# Side-chain substitutions in a minibinder for phosphoribosylglycinamide formyltransferase

The target was phosphoribosylglycinamide formyltransferase: MALHRLRKTCLALPEAEERTTWDAPTFRIRDKIFAMAPGREGPAVWVKAPRGSQAVLIAAAPERFFAPPYVGPKGWVGIRLNAATDWDEVAALVRRSYRLVAPRRLAALVPEEDVSSGRG

The starting minibinder was: SRDERILSEARNRMILKINDLVSSGRLEEMKRVMREVTRQLKAAKSVREQIAILRKAISEVFASQ

Backbone model:
């Protein structure tokens, strides 16, 4: 269920492609990963975040956000997915990751939205 | 199982290490590594062999920096 919603969210972005790489769903723009669904710690998505954002998100909601292995030191953030997930929040964070990764022309098609909503 | 968790972790690490090649402008190297590792994983006969393949590939990509 969570993976299906994640697919809809990611594949709505311009020219986004899903590529399952060695049993891990990855979502890419021009070969670069903007979202990855690892199965190691239960349903989650890992996304790129701007500098400083990971720490803010984890501080605000450590039950939902974490530093993923290997890319956490590079500022990526993990988002836990479950029945209570706020999919508007996930979509905003996925769009933000897309904007950081995509060529500028494609990123400009995806407006940046606020991710400061505290709805739980 | 423990071996499947170790395999999943090794896969995730390798995927993200390869993505670093794309980010550093080494796209052709990324494509070669992806093809090579995919072929080896498809030929592997056990989870432990898959883990060994991934660990070796991670080491080789790291050493090429």
């Amino acid at each position: 269920m969570a993976l299906h919603r994640l697919r809809k969210t990611c594949l709505a972005l311009p020219e986004a492609e899903e590529r399952t790489t060695w049993d891990a769903p990855t979502f890419r723009i021009r070969d670069k990963i903007f979202a990855m669904a690892p199965g190691r710690e239960g349903p989650a998505v890992w996304v790129k975040a701007p500098r400083g954002s990971q720490a803010v998100l984890i501080a605000a909601a450590p039950e939902r956000f974490f530093a993923p292995p290997y890319v956490g030191p590079k500022g990526w953030v993990g988002i836990r997915l479950n029945a209570a997930t706020d999919w508007d929040e996930v979509a905003a964070l996925v769009r933000r990751s897309y904007r950081l990764v995509a060529p500028r022309r494609l990123a400009a098609l995806v407006p940046e939205e606020d991710v400061s909503s505290g709805r739980g | 199982s423990r071996d499947e968790r170790i395999l999943s972790e090794a896969r995730n690490r390798m995927i993200l290490k390869i993505n670093d090649l794309v980010s550093s402008g080494r796209l052709e190297e990324m494509k070669r590594v992806m093809r090579e590792v995919t072929r080896q994983l498809k030929a592997a006969k056990s989870v432990r062999e898959q883990i060994a393949i991934l660990r070796k590939a991670i080491s080789e990509v790291f050493a090429s920096q």

All structures and binding effects described here came from computation, not from experiments.

## L54P

The first candidate, L54P, was predicted to bind worse than the start. In the binder's third helix, L54 had rested against target W22. With proline there, the complex could not be modelled reliably. Proline lacks the backbone hydrogen that a helix needs for bonding, so it may have disturbed the fold.

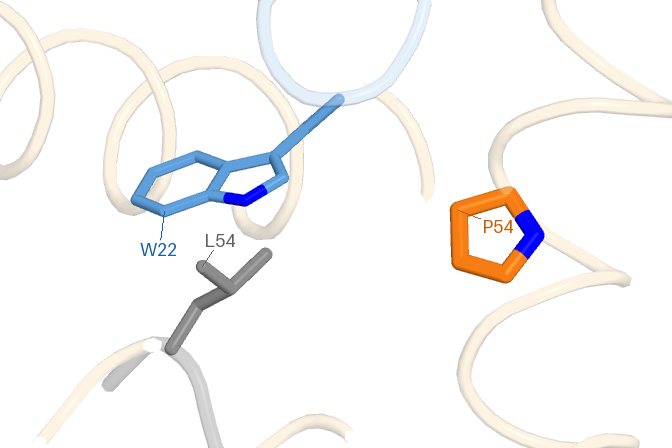
L54P overlaid on the earlier design's pose, with the old side chain gray, the new one orange and target W22 blue. Here and below, any dashes link polar atoms that lie close in one sampled model; the description keeps to bonds found in a majority of the models.

## N12F

N12F, in the binder's first helix, also made predicted binding worse. N12 had touched target M36, and the aromatic ring may have been too bulky for that spot, though the candidate's placement was too uncertain to tell. The start remained the working design.

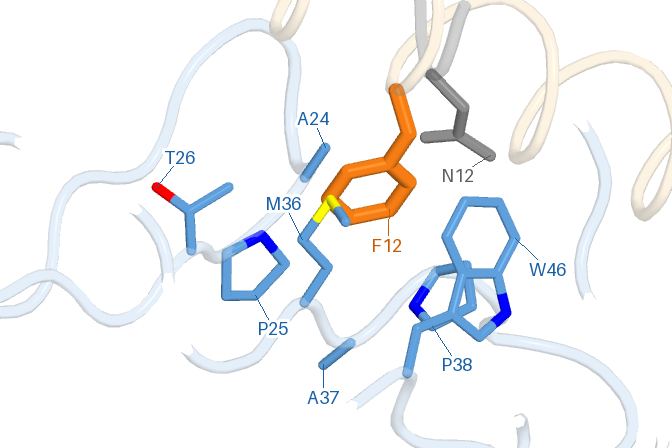
N12F with target residues including M36, P38 and W46.

## M34E

With M34E, the binder was predicted to bind far better. Glutamate kept this second-helix position in contact with target T21 and W22 and added a salt bridge to R19, on a target strand. Pairing those opposite charges probably drove the gain, although binder N12 also picked up a hydrogen bond to the backbone of target P38. This became the working design.

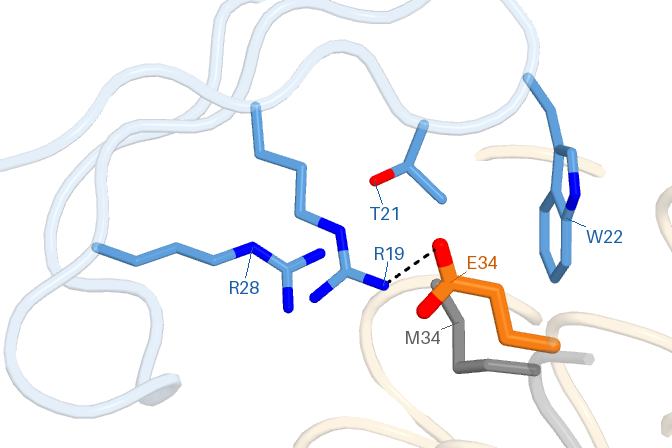
M34E beside target R19, T21, W22 and R28.

## L16M

L16M was predicted to bind better and was carried forward. Both side chains reached from the first helix to target M36, W46 and V71, but methionine traded contact with Y70 for W76. Its flexible, unbranched chain may have fitted this hydrophobic patch more comfortably.

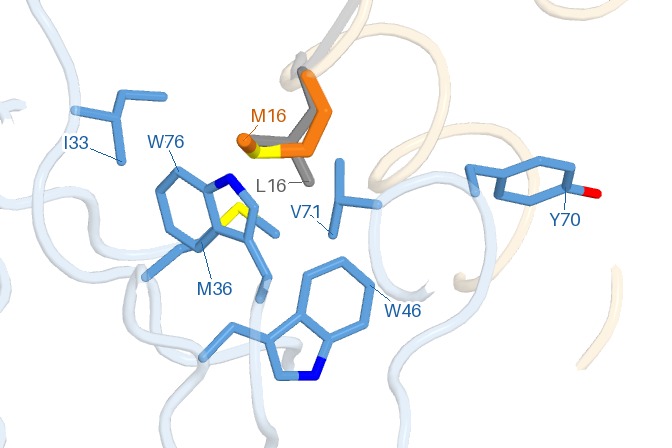
L16M among target I33, M36, W46, Y70, V71 and W76.

## I15M and D20L

Together, I15M and D20L made predicted binding far worse. Binder M15 kept isoleucine's partners and added target T26 and I33, while farther along the first helix, L20 gave up aspartate's salt bridge to target K74. Losing that charge pair was a plausible cause, but neither substitution was tested alone.

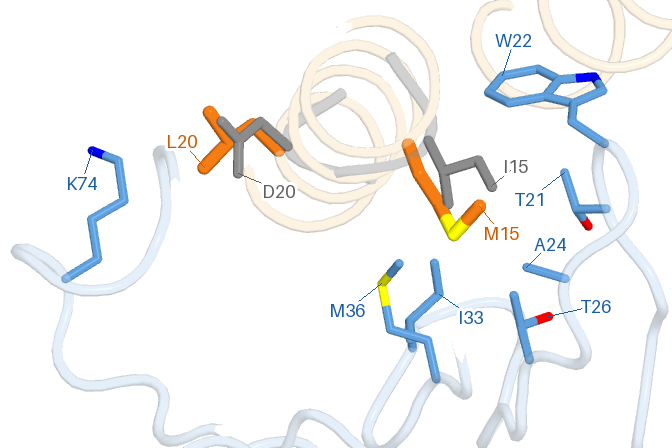
I15M and D20L with target residues including W22, T26, I33 and K74.

## E9D

Predicted binding was about the same with E9D, which was not kept. In the working design, E9 of the first helix only grazed target Y70, and the shorter aspartate had no consistent partner. There was apparently little to lose.

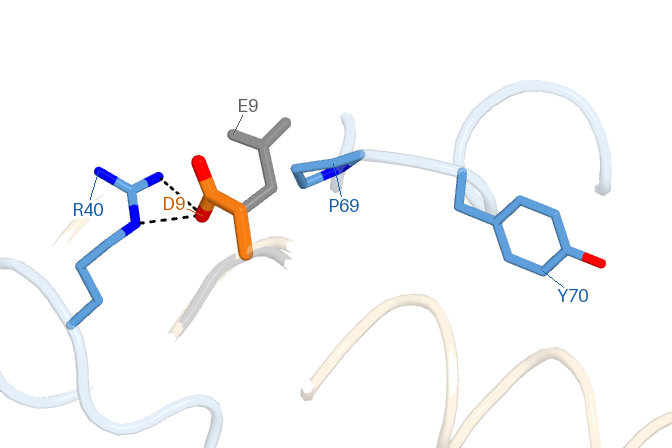
E9D near target R40, P69 and Y70.

## E9L

E9L likewise left predicted binding essentially unchanged. Leucine found a contact with target P69, but neither that nor removing the charge seemed to matter, and the working design retained E9.

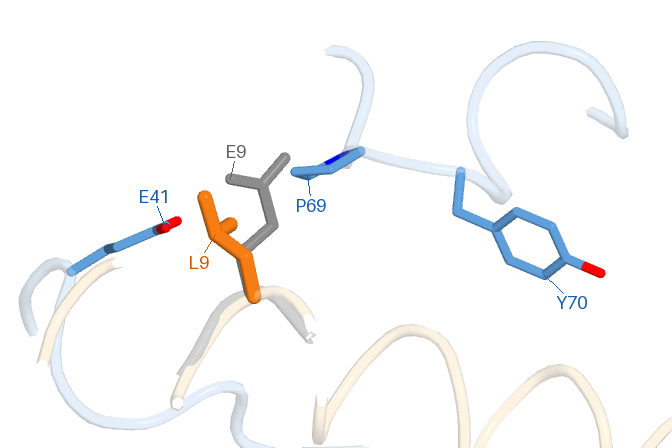
E9L near target E41, P69 and Y70.

## R11V and I15L

The candidate combining R11V and I15L in the first helix was predicted to bind worse. Binder R11 had hydrogen-bonded to the target's backbone at loop residues W22 and P38, whereas valine could only lean on W22. Binder L15 kept isoleucine's contacts and added target T26. Either substitution could have been responsible.

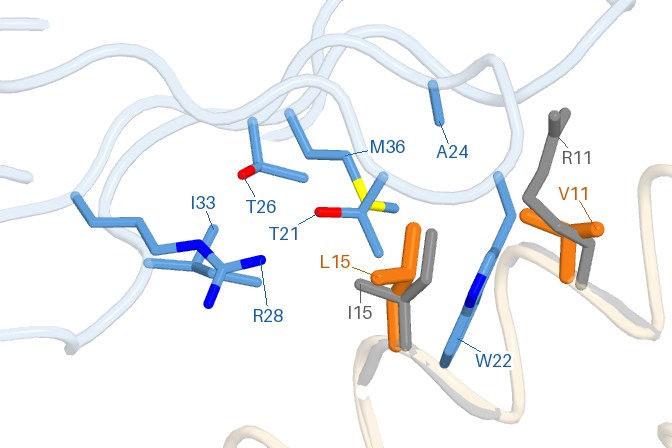
R11V and I15L with target residues including T21, W22, T26 and M36.

## R11L

On its own, R11L gave worse predicted binding. Leucine lay against target W22 and R40 but offered neither arginine's hydrogen bonds nor its charge. With the acidic target D23 nearby, hydrophobic contact alone was probably a poor replacement.

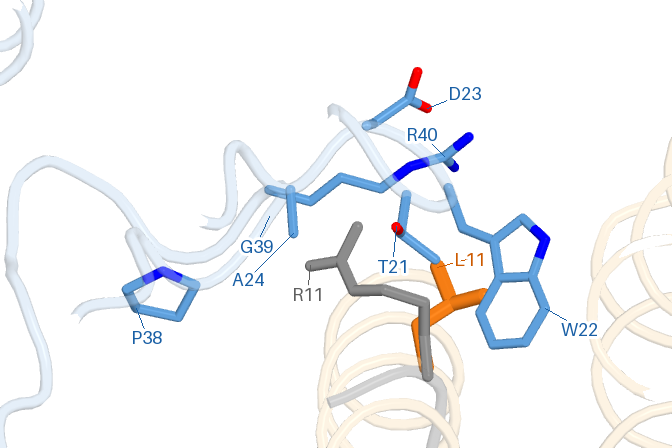
R11L with target residues including W22, D23, P38 and R40.

## N12I and M16H

Predicted binding was far worse with N12I and M16H. Isoleucine at binder position 12 lost the hydrogen bond to target P38. Histidine at 16 touched target V71 and K74 but no longer reached M36, W46 or W76. A polar ring may have suited that hydrophobic patch poorly, though the two effects could not be separated.

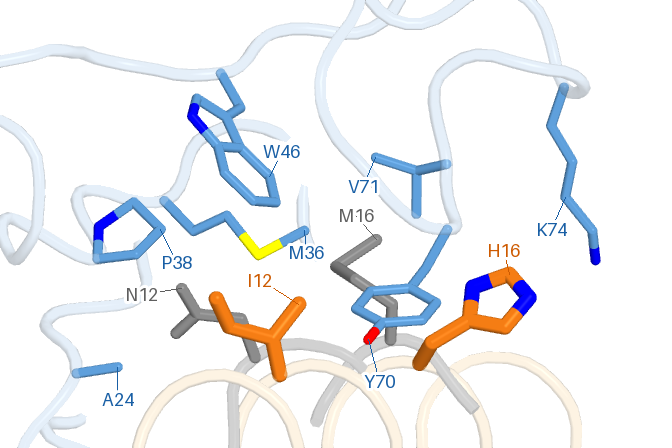
N12I and M16H with target residues including M36, P38, W46, V71 and K74.

## R5K and R13L

The first-helix pair R5K and R13L made no appreciable difference to predicted binding and was set aside. Binder R5 had only brushed target E41, and lysine settled against target R40 instead. Leucine at 13 preserved contact with target Y70, suggesting that this contact did not require a charge.

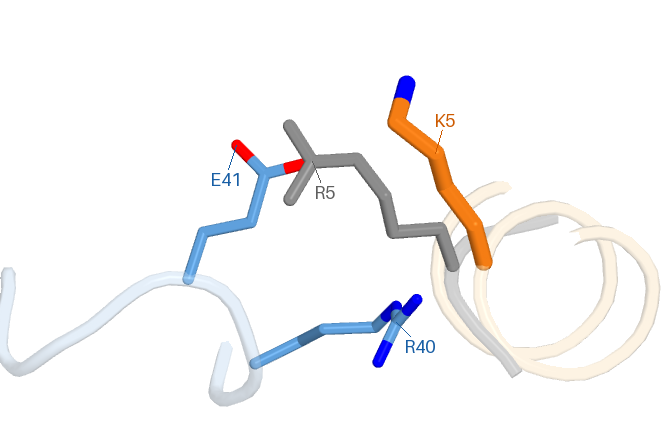
R5K beside target R40 and E41.

## R11E and R13G

A candidate carrying R11E and R13G was predicted to bind worse. Glutamate still touched target W22, but lost arginine's hydrogen bonds and brought a negative charge near target D23. Glycine all but abandoned target Y70, and it also tends to loosen helices. Both changes may have contributed.

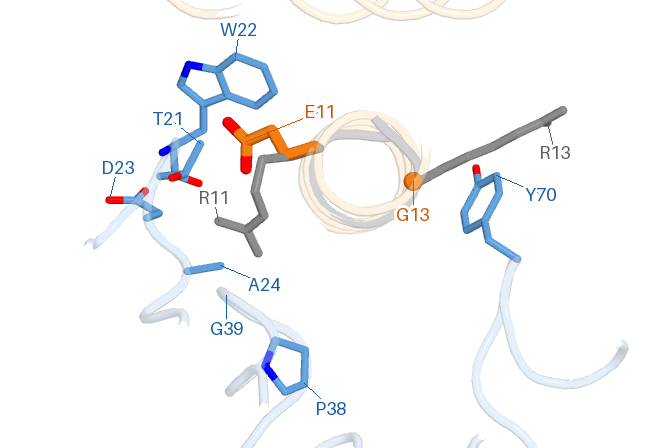
R11E and R13G with target residues including W22, D23, P38 and Y70.

## I15F

I15F led to worse predicted binding. Phenylalanine retained contact with target T21, W22 and M36 and added A24, T26 and I33. However, binder N12, a helical turn away, lost its hold on target M36 and P38 and bonded to the backbone of P69 instead. The larger ring may have won its extra contacts by disturbing the fit around it.

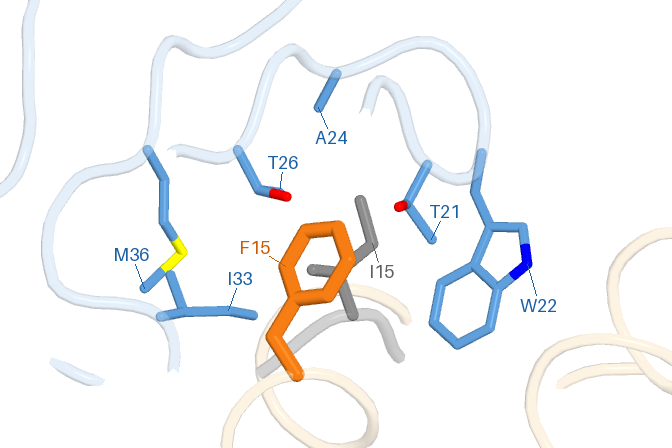
I15F among target T21, W22, A24, T26, I33 and M36.

## M14Y and L27R

With M14Y and L27R, the binder was predicted to bind worse. In the second helix, arginine replaced leucine's simple contact with target D31 by a salt bridge, and bonded to the backbone of target R30. Yet tyrosine lost methionine's contact with target W22, and binder I15, E34 and V37 came away from that tryptophan too. Looser packing there may have outweighed the new polar bonds.

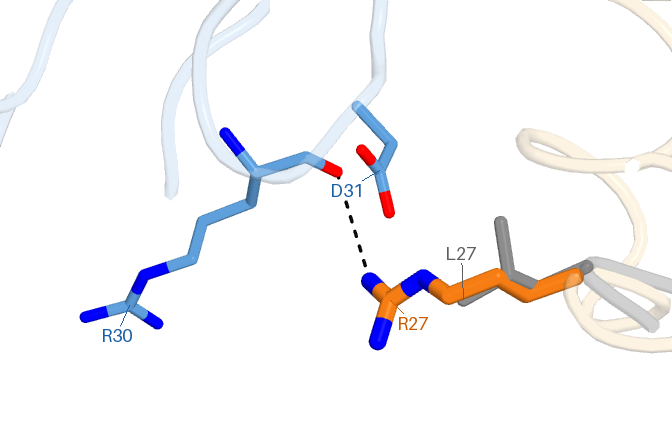
L27R beside target R30 and D31.

## V22E

V22E was predicted to bind far worse. Valine, late in the first helix, had sat against target D31 and K32. Glutamate left both and only skimmed target R19 and R28, while binder L27 also lost target D31. Repulsion between the new acid and that aspartate may have opened this edge of the interface.

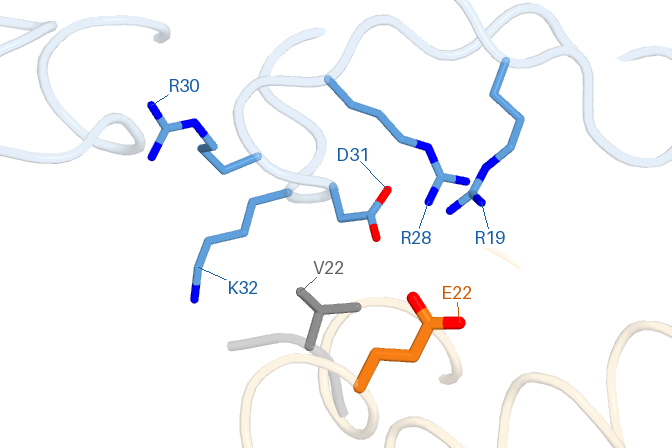
V22E with target R19, R28, R30, D31 and K32.

## R11K and K17L

Combining R11K and K17L gave better predicted binding, and both entered the working design. Lysine at 11 stayed against target W22 and exchanged arginine's backbone hydrogen bonds for a salt bridge to target D23. Binder N12 lost its bond to target P38, while binder S8 gained one to the backbone of target G39. Position 17 had no consistent target contact before or after, though leucine could have steadied the first helix, so neither substitution could take sole credit.

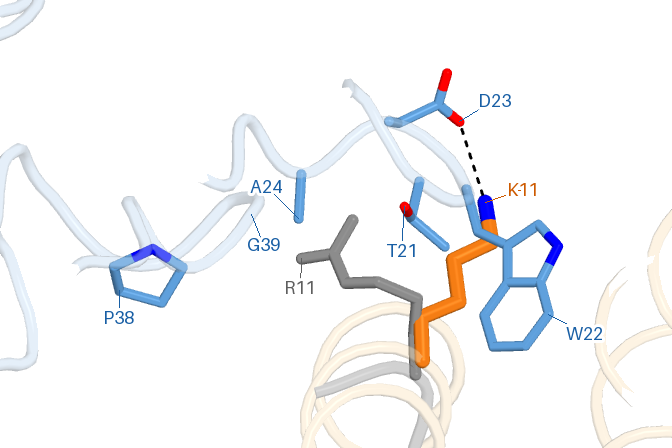
R11K with target residues including W22, D23, P38 and G39.

## E9D, revisited

In the updated working design, E9D again left predicted binding about the same and was not adopted. Both glutamate and aspartate sat near the negatively charged target E41, so shortening the side chain presumably did little to relieve any repulsion.

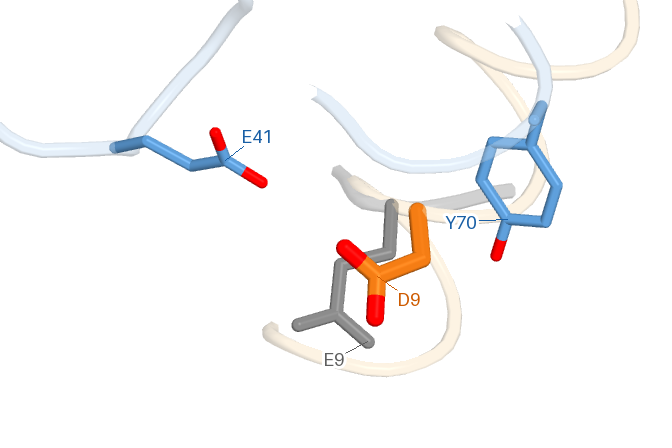
E9D near target E41 and Y70.

## What the predictions favored

The best design carried R11K, L16M, K17L and M34E. It was predicted to bind far better than the start, with a confidently modelled interface.

Its sequence was: SRDERILSEAKNRMIMLINDLVSSGRLEEMKRVEREVTRQLKAAKSVREQIAILRKAISEVFASQ

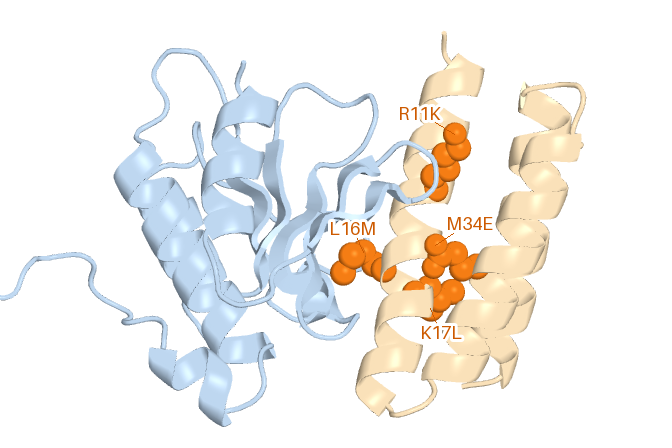
The final complex, with the target pale blue, the binder pale orange and side chains that differ from the start as orange spheres.

The predictions favored a largely hydrophobic center. Binder M14, I15, V37 and L41 surrounded target W22, with T38 supplying a hydrogen bond. Methionine at binder position 16 suited the target patch of M36, W46, V71 and W76, and compact, nonpolar V22 suited the edge at target D31 and K32.

Around that center, the preferred design paired opposite charges: an acid at binder position 34 with target R19, an acid at 20 with target K74, and lysine at 11 with target D23. Only the first of these was isolated by a single substitution. Binder N12 and N19 added small polar side chains that bonded to the target's backbone, while positions 5 and 9 tolerated the changes tried.

The predictions argued against proline at binder position 54, phenylalanine at 12 or 15, an acid at 22, and removing the positive charge at 11. Less directly, paired substitutions warned against histidine at 16, tyrosine at 14 and losing the acid at 20. Matching shape and charge appeared to matter more than simply touching more of the target.